Sequence variants of a minibinder against a bacterial GrpB domain

The target is a bacterial GrpB domain, a predicted nucleotidyltransferase of the UPF0157 family.

Target sequence: MNVNVVTYSSEWKIWFKNLSCNLSDALRDVSCRIEHVGSTSVEGLDSKPIIDIDIILEDFDGFEPAKKTLEGIGYCHRGNLGLEGREMFEISNPIHPHNLYVCDPHALAVKNHLVFREHLRSHPGIAKKYARLKHELAEKYPHDVDTYCEAKTEFISSILSQCDFSLTEIYAIKKANKVE

Starting binder sequence: QSLLDMAFDLVEDIMSRMVRIEMSGGKGPQAAADAAQNAKDLERLKSALDAMSPQEREYFLNILANMR

Computed backbone of the complex, before any changes:
Amino acid sequence: MNVNVVTYSSEWKIWFKNLSCNLSDALRDVSCRIEHVGSTSVEGLDSKPIIDIDIILEDFDGFEPAKKTLEGIGYCHRGNLGLEGREMFEISNPIHPHNLYVCDPHALAVKNHLVFREHLRSHPGIAKKYARLKHELAEKYPHDVDTYCEAKTEFISSILSQCDFSLTEIYAIKKANKVE
Amino acid sequence: QSLLDMAFDLVEDIMSRMVRIEMSGGKGPQAAADAAQNAKDLERLKSALDAMSPQEREYFLNILANMR
Repeated sequence: MNVNVVTYSSEWKIWFKNLSCNLSDALRDVSCRIEHVGSTSVEGLDSKPIIDIDIILEDFDGFEPAKKTLEGIGYCHRGNLGLEGREMFEISNPIHPHNLYVCDPHALAVKNHLVFREHLRSHPGIAKKYARLKHELAEKYPHDVDTYCEAKTEFISSILSQCDFSLTEIYAIKKANKVE
Repeated sequence: QSLLDMAFDLVEDIMSRMVRIEMSGGKGPQAAADAAQNAKDLERLKSALDAMSPQEREYFLNILANMR
């Protein structure tokens, strides 16, 4: 599978709005917030053109109704993939490419997604450096998204291990960035 | 420039040089220069991380956990 890192597009805001509108309509009986997260939520941050969406439930008791609704409109539940409180859903013919997560409001993954977004929105210089790094990794691993993602994670892990982070902390980073 | 900003800049710079070293097969004067600069920048990164509060370190890790 080819790696496709592209220049930030203002159309990604429109893609999110379209996806969010459809999801909000479907989930009208479920108390939740729908958040644009990940690299495409940060203006000027080059990335793969795939919208990341968190559906943050008001109460995780709403998970089964949300899951049933999403399955009813064509999503397949993929599980939490090792990250507690974040449940991934996939759809085969989306109106726009996206990753969808249904989240416990108290999940660490939700905190991490929002912290990432707000930090990079507030620091355009860091976002530009990260965009440059993504292009360099895509140049090195142009034909294998899994290797691209694993290489990024291994570089981060190597750096952290040299900075006296615990094996538990490094494992958490590897798990959070694991390709699915 | 805050400690967090400096730490992220250093991580990004180190990773960029690691990719370049890998692409060159680890050979030649440019790879040696990149490796030497990475060693210096790792020491700067350690110093920045040591100066951080536990809350700043947790925040730093949370950002790295979401670099997809």

Every structure and binding outcome described here is computed rather than measured.

With L64G introduced into the starting binder, its predicted affinity for the target falls. L64, on the binder's third helix, rests against the target's I156 and L160, and its backbone hydrogen bonds to target N177. The glycine variant cannot be placed reliably on the target, so there are no new contacts to read. Presumably it leaves that hydrophobic surface uncovered, and it may also loosen the helix. The starting sequence remains the working design.

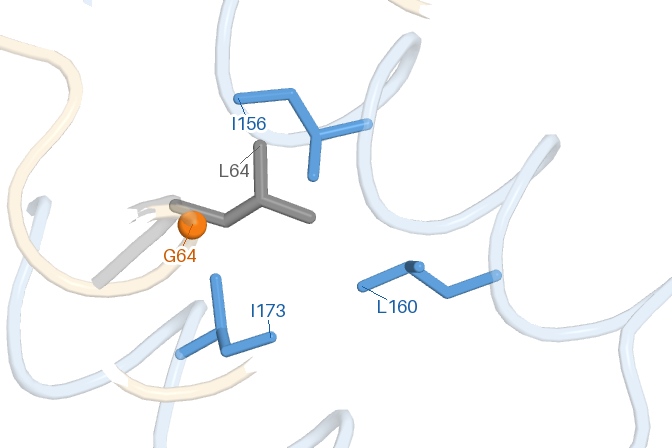
L64G beside target I156, L160 and I173, with the old side chain in gray, the new residue in orange and the target's residues in blue. Only one of the repeated predictions is pictured each time, with dashes for its possible hydrogen bonds; the text counts only contacts that most of the models share.

M15E probably leaves the binder holding the target less tightly. M15 projects from the first helix into a patch formed by the target's L133, K152, F155, I156 and I159. Again no dependable complex emerges, but the likely cost is burying a carboxylate among mostly nonpolar side chains, even with a lysine nearby. Methionine stays.

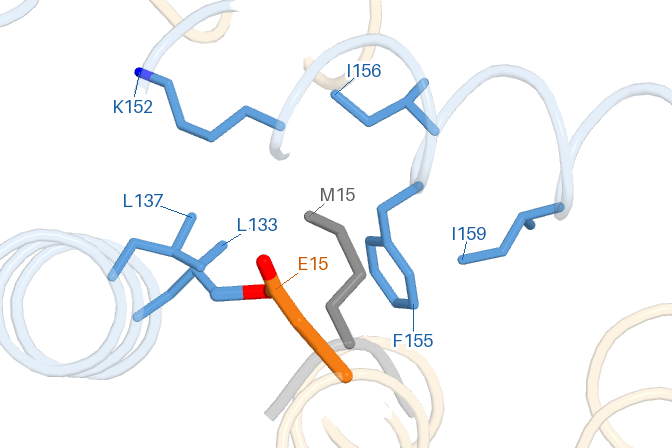
M15E among target L133, K152, F155, I156 and I159.

Under the E12M variant, interaction with the target is predicted to be strongly favoured. E12, on the first helix, lies against the target's K129 and Y130 and hydrogen bonds to the Y130 backbone. Methionine gives up that bond but keeps both neighbours, which suggests that the tyrosine ring and the lysine's aliphatic stem are better served by a nonpolar partner. Elsewhere, the backbone of binder R68 gains a hydrogen bond to target K152, while binder V11 leaves target I159. E12M enters the working design.

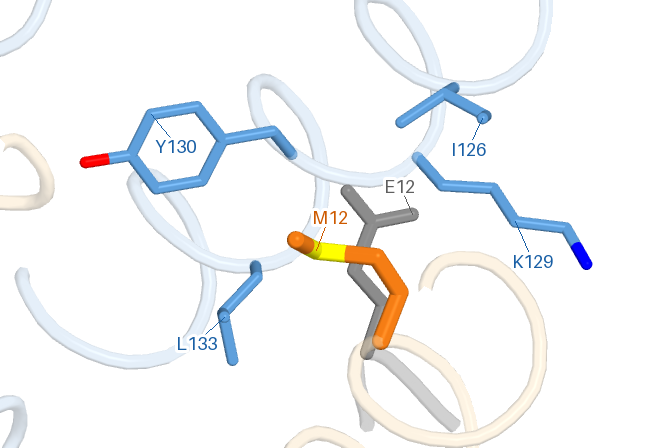
E12M with target I126, K129, Y130 and L133.

Predicted affinity after V19R is sharply reduced. V19, further along the first helix, sits against the target's E136, L137 and F155. Arginine keeps these contacts and even hydrogen bonds to the E136 backbone, but its neighbours suffer: binder M15 loses target K152, binder S16 its hydrogen bond to E136, and binder E22 its contact with F155. The long, charged side chain seems to unseat this stretch of helix, and valine is retained.

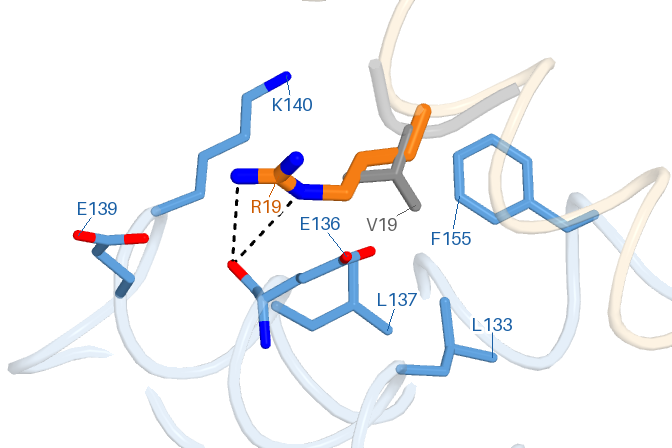
V19R with target E136, L137, K140 and F155.

With N66G introduced, modelled affinity rises. N66, at the end of the third helix, hydrogen bonds to the backbone of target N112 and leans on target H113 and F116. Glycine only grazes the target, but binder A65 now settles against N112 and binder M67 against F116. Removing the side chain may let the end of the helix seat better, outweighing losses that include the hydrogen bonds from binder Y59 to target H119 and from the M67 backbone to target Y130. The edit is carried forward.

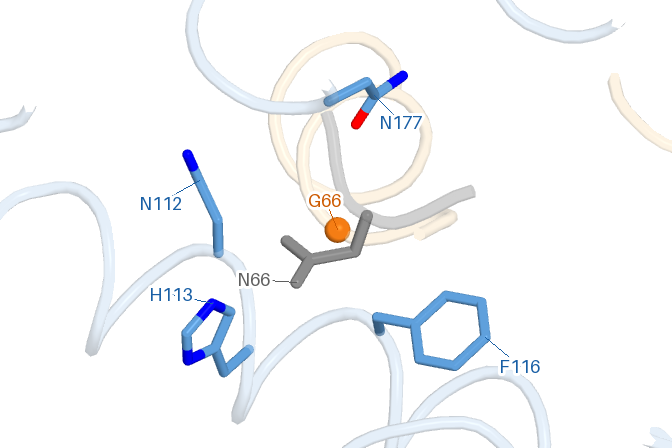
N66G with target N112, H113, F116 and N177.

F8L probably leaves the binder holding the target about as tightly. On the first helix, phenylalanine touches target I126, whereas leucine turns to target H119. Binder E22 gains a hydrogen bond to target Y141 and binder I63 loses target F116, among other shifts that appear to cancel. The working design is unchanged.

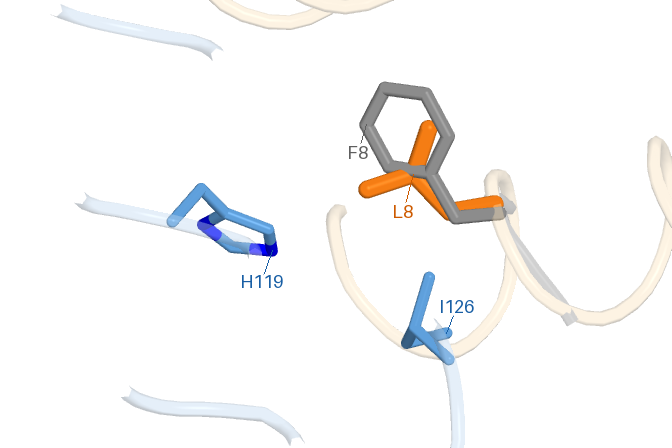
F8L with target H119 and I126.

Under L4V+F8L, interaction is predicted to be favoured. Binder L4 has no persistent partner, and valine there only brushes target H119. L8 now lies against target I126, as the phenylalanine did, while binder D5 gains a hydrogen bond to H119 and binder V11 returns to target I159. The changes at binder E22 and I63 recur. Since F8L alone is neutral, L4V makes the difference, by itself or together with L8, perhaps by letting the first helix settle differently. Both edits are kept.

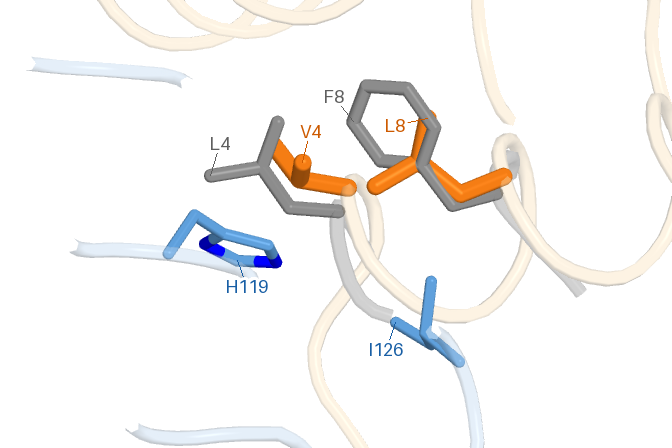
L4V+F8L with target H119 and I126.

Computed affinity after I63V+G66K is greatly reduced. On the third helix, I63 spans the target's V115 and H119, and the shorter valine reaches only H119. K66 lies along target H113 and F116 and forms a salt bridge with target E180, but binder A65 comes off target N112 and binder E22 loses its bond to target Y141. Lost packing at 63 or restored bulk at 66 could be responsible, and the new salt bridge evidently does not compensate. Neither edit is kept.

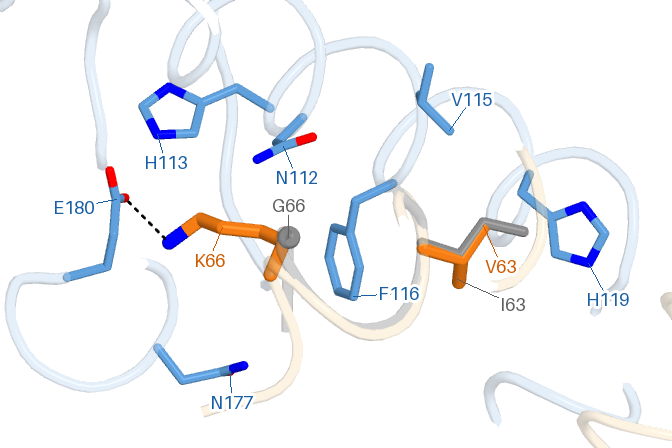
I63V+G66K with target N112, H113, V115, F116, H119 and E180.

With D9E+M23K+R57K+R68K introduced, predicted affinity rises. On the first helix, E9 trades the aspartate's salt bridge with target K129 for packing against that lysine and target I126. K23 turns the methionine's simple contact with target E139 into a salt bridge. On the third helix, K57 gives up the arginine's contacts with target F165 and E169. At the binder's tail, K68 loses a salt bridge with target D52 but escapes the like charge of target R86, and the backbone bonds to target Y130 and K152 survive. Better charge matching may contribute, though no single edit can be credited. All four join the working design.

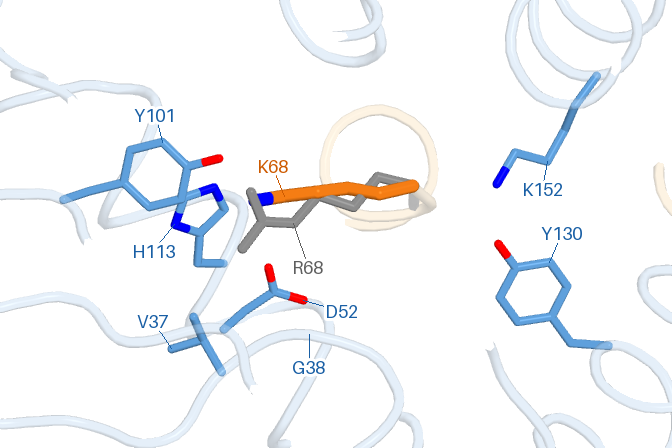
R68K with target D52, Y101, Y130 and K152.

D5L+M12Y+L42S+K68S probably leaves the binder holding the target far less tightly. L5 cannot make the aspartate's hydrogen bonds to target H119 and H123. Y12 keeps the methionine's neighbours but brings a rigid ring and a hydroxyl among them. On the second helix, S42 replaces the leucine's packing against target Q162 with a hydrogen bond, and at the tail S68 keeps the backbone bond to target K152 but loses that to Y130. The cost cannot be pinned on one edit, and the set is dropped.

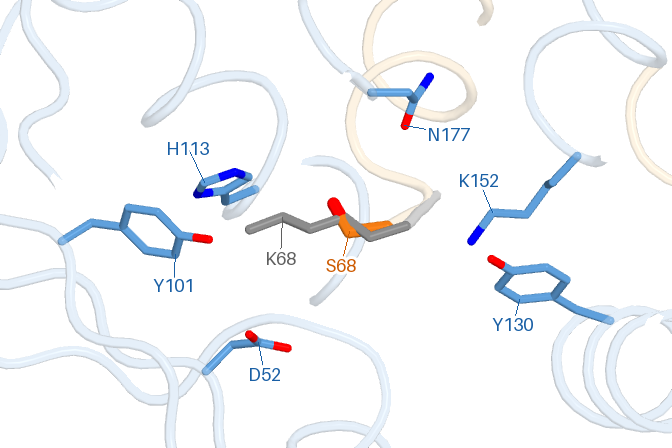
K68S with target D52, Y101, Y130 and K152.

Under D5A, interaction is expected to be essentially unaffected. Alanine loses the hydrogen bonds to target H119 and H123 and scarcely reaches target I126, while binder L8 picks up contact with H119. Those bonds therefore seem dispensable, perhaps because water satisfies the same groups, and their loss alone is unlikely to explain the preceding variant. The working design keeps D5.

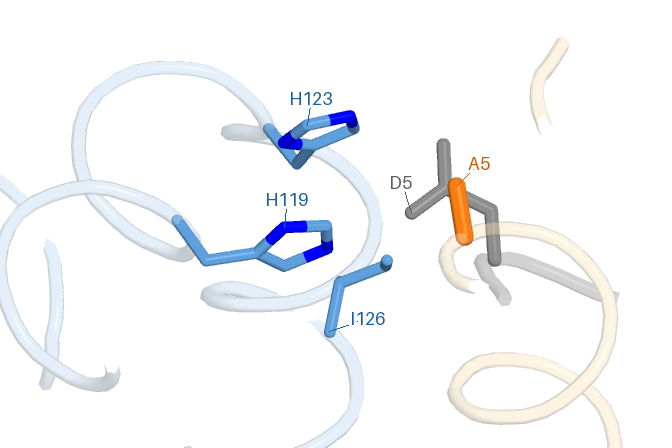
D5A with target H119, H123 and I126.

Predicted affinity after L42A+I63F+A65H+G66S is much reduced. A42 retains little of the leucine's contact with target Q162. F63 leaves target V115 and lies against target F116, H119 and L120. H65 loses the alanine's contact with target N112, and S66 puts a side chain back against F116. Added bulk at the end of the third helix may disturb its seating, but the shortening at 42 could also matter. None of these edits is adopted.

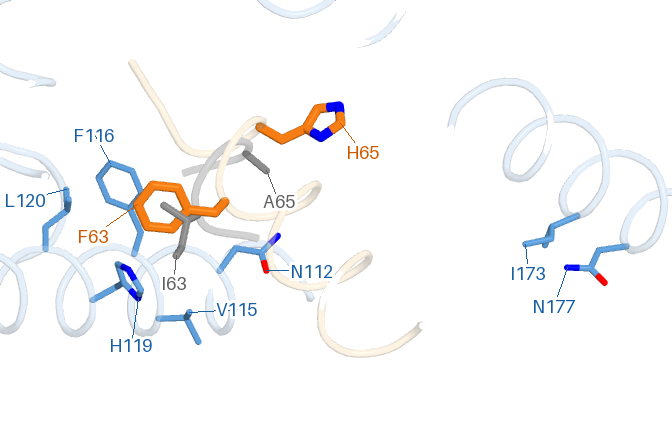
I63F+A65H with target N112, V115, F116, H119 and L120.

With M15I+E22A+Y59K+K68R introduced, modelled affinity holds steady. I15 stays in the hydrophobic patch, against target L133, F155 and I159, which fits a need for nonpolar character more than for methionine itself. A22 gives up the glutamate's contacts with target Y141 and F155, and K59 hydrogen bonds to target H119 as the tyrosine did but loses target V115. R68 gains a salt bridge with target D52 and a hydrogen bond to target Y101, while losing the backbone bond to target Y130. Gains may mask losses here, and the working design stands.

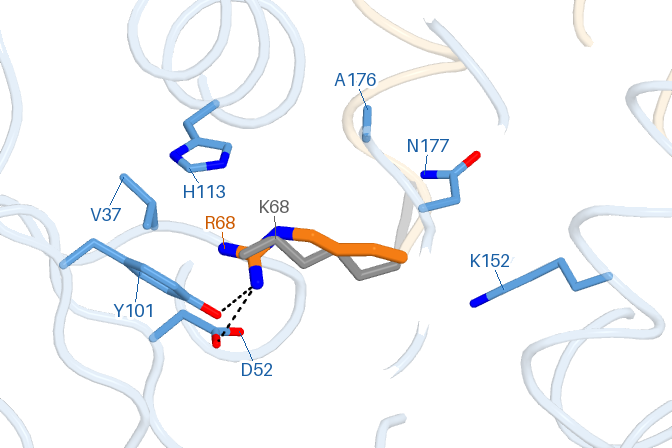
K68R with target D52, Y101 and K152.

M12F+S16E+N62M+K68R probably leaves binding about as tight as before. F12 covers target I126, K129 and Y130, though not L133, so an aromatic ring seems tolerable there, at least in this company. E16 replaces the serine's hydrogen bond to target E136 with a salt bridge to target R132, at the price of sitting near the like charge of E136. M62 exchanges a hydrogen bond to target N112 for packing against target K111, which loses its salt bridge to binder E58. R68 again pairs with target D52, but close to the positive target R86. The set is not carried forward.

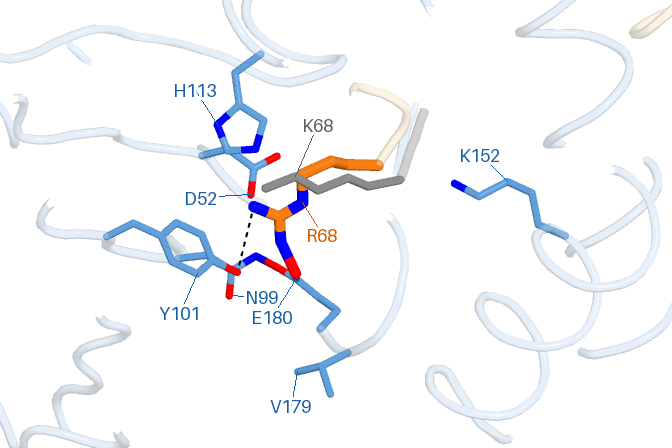
K68R with target D52, N99, Y101 and K152.

Under N62S, interaction is predicted to be largely unaffected. Serine preserves both the asparagine's hydrogen bond to target N112 and its contact with target V115, so a smaller polar residue appears to do the same job on the third helix. N62 stays.

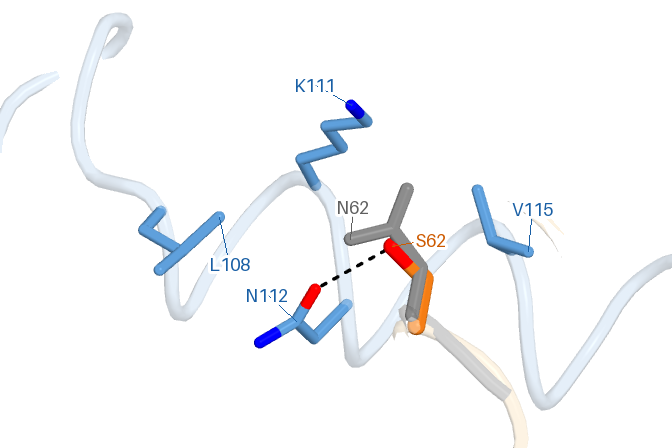
N62S with target L108, K111, N112 and V115.

Computed affinity after L64M is about unchanged. Methionine leans on target I156 where the working design's leucine leans on target L160, and binder F60 takes up the contact with L160. The backbone bond to target N177 persists. Taken with the glycine variant, this suggests that the position needs hydrophobic bulk but allows some latitude in shape. Leucine is retained.

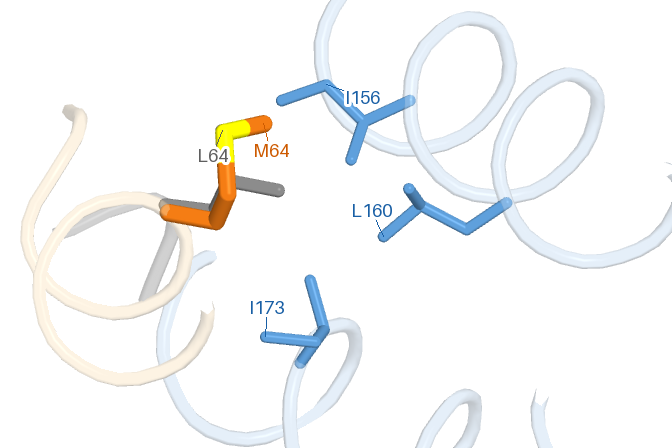
L64M with target I156, L160 and I173.

The best design overall carries L4V+F8L+D9E+E12M+M23K+R57K+N66G+R68K. It is predicted to bind far better than the starting binder, with a confidently modelled interface.

Final binder sequence: QSLVDMALELVMDIMSRMVRIEKSGGKGPQAAADAAQNAKDLERLKSALDAMSPQEKEYFLNILAGMK

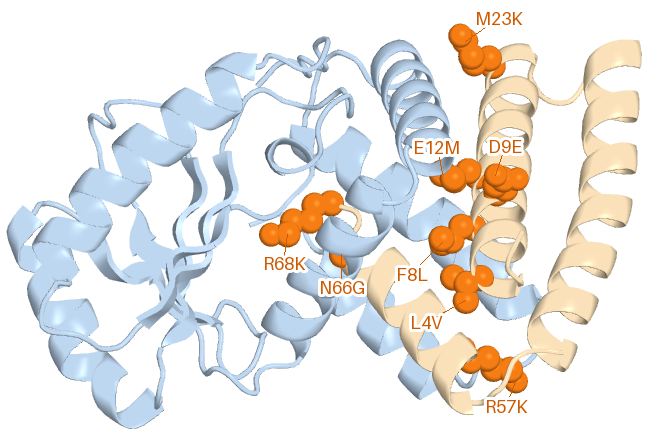
The whole final complex, with the target in pale blue, the binder in pale orange and the side chains that differ from the start as orange spheres.

The predictions favour a binder whose first and third helices present nonpolar side chains to the target. Binder position 12 does well with methionine against target I126, K129, Y130 and L133. Position 15 wants methionine, or possibly isoleucine, against target L133 and F155, and position 19 suits a compact valine beside target L137 and F155. Position 64 wants leucine or methionine at target I156 and L160. Glycine is favoured at 66, and isoleucine at 63, alanine at 65 and leucine at 42 are the safer choices, though the evidence for those three comes only from combined edits. Valine at 4 with leucine at 8 is favoured as a pair, as are binder E9, K23, K57 and K68 as a group, while binder positions 5 and 62 tolerate smaller residues. The predictions argue against glutamate at 12 or 15, arginine at 19, removing the side chain at 64 and, less certainly, crowding the end of the third helix, even where the edit offers a new hydrogen bond or salt bridge.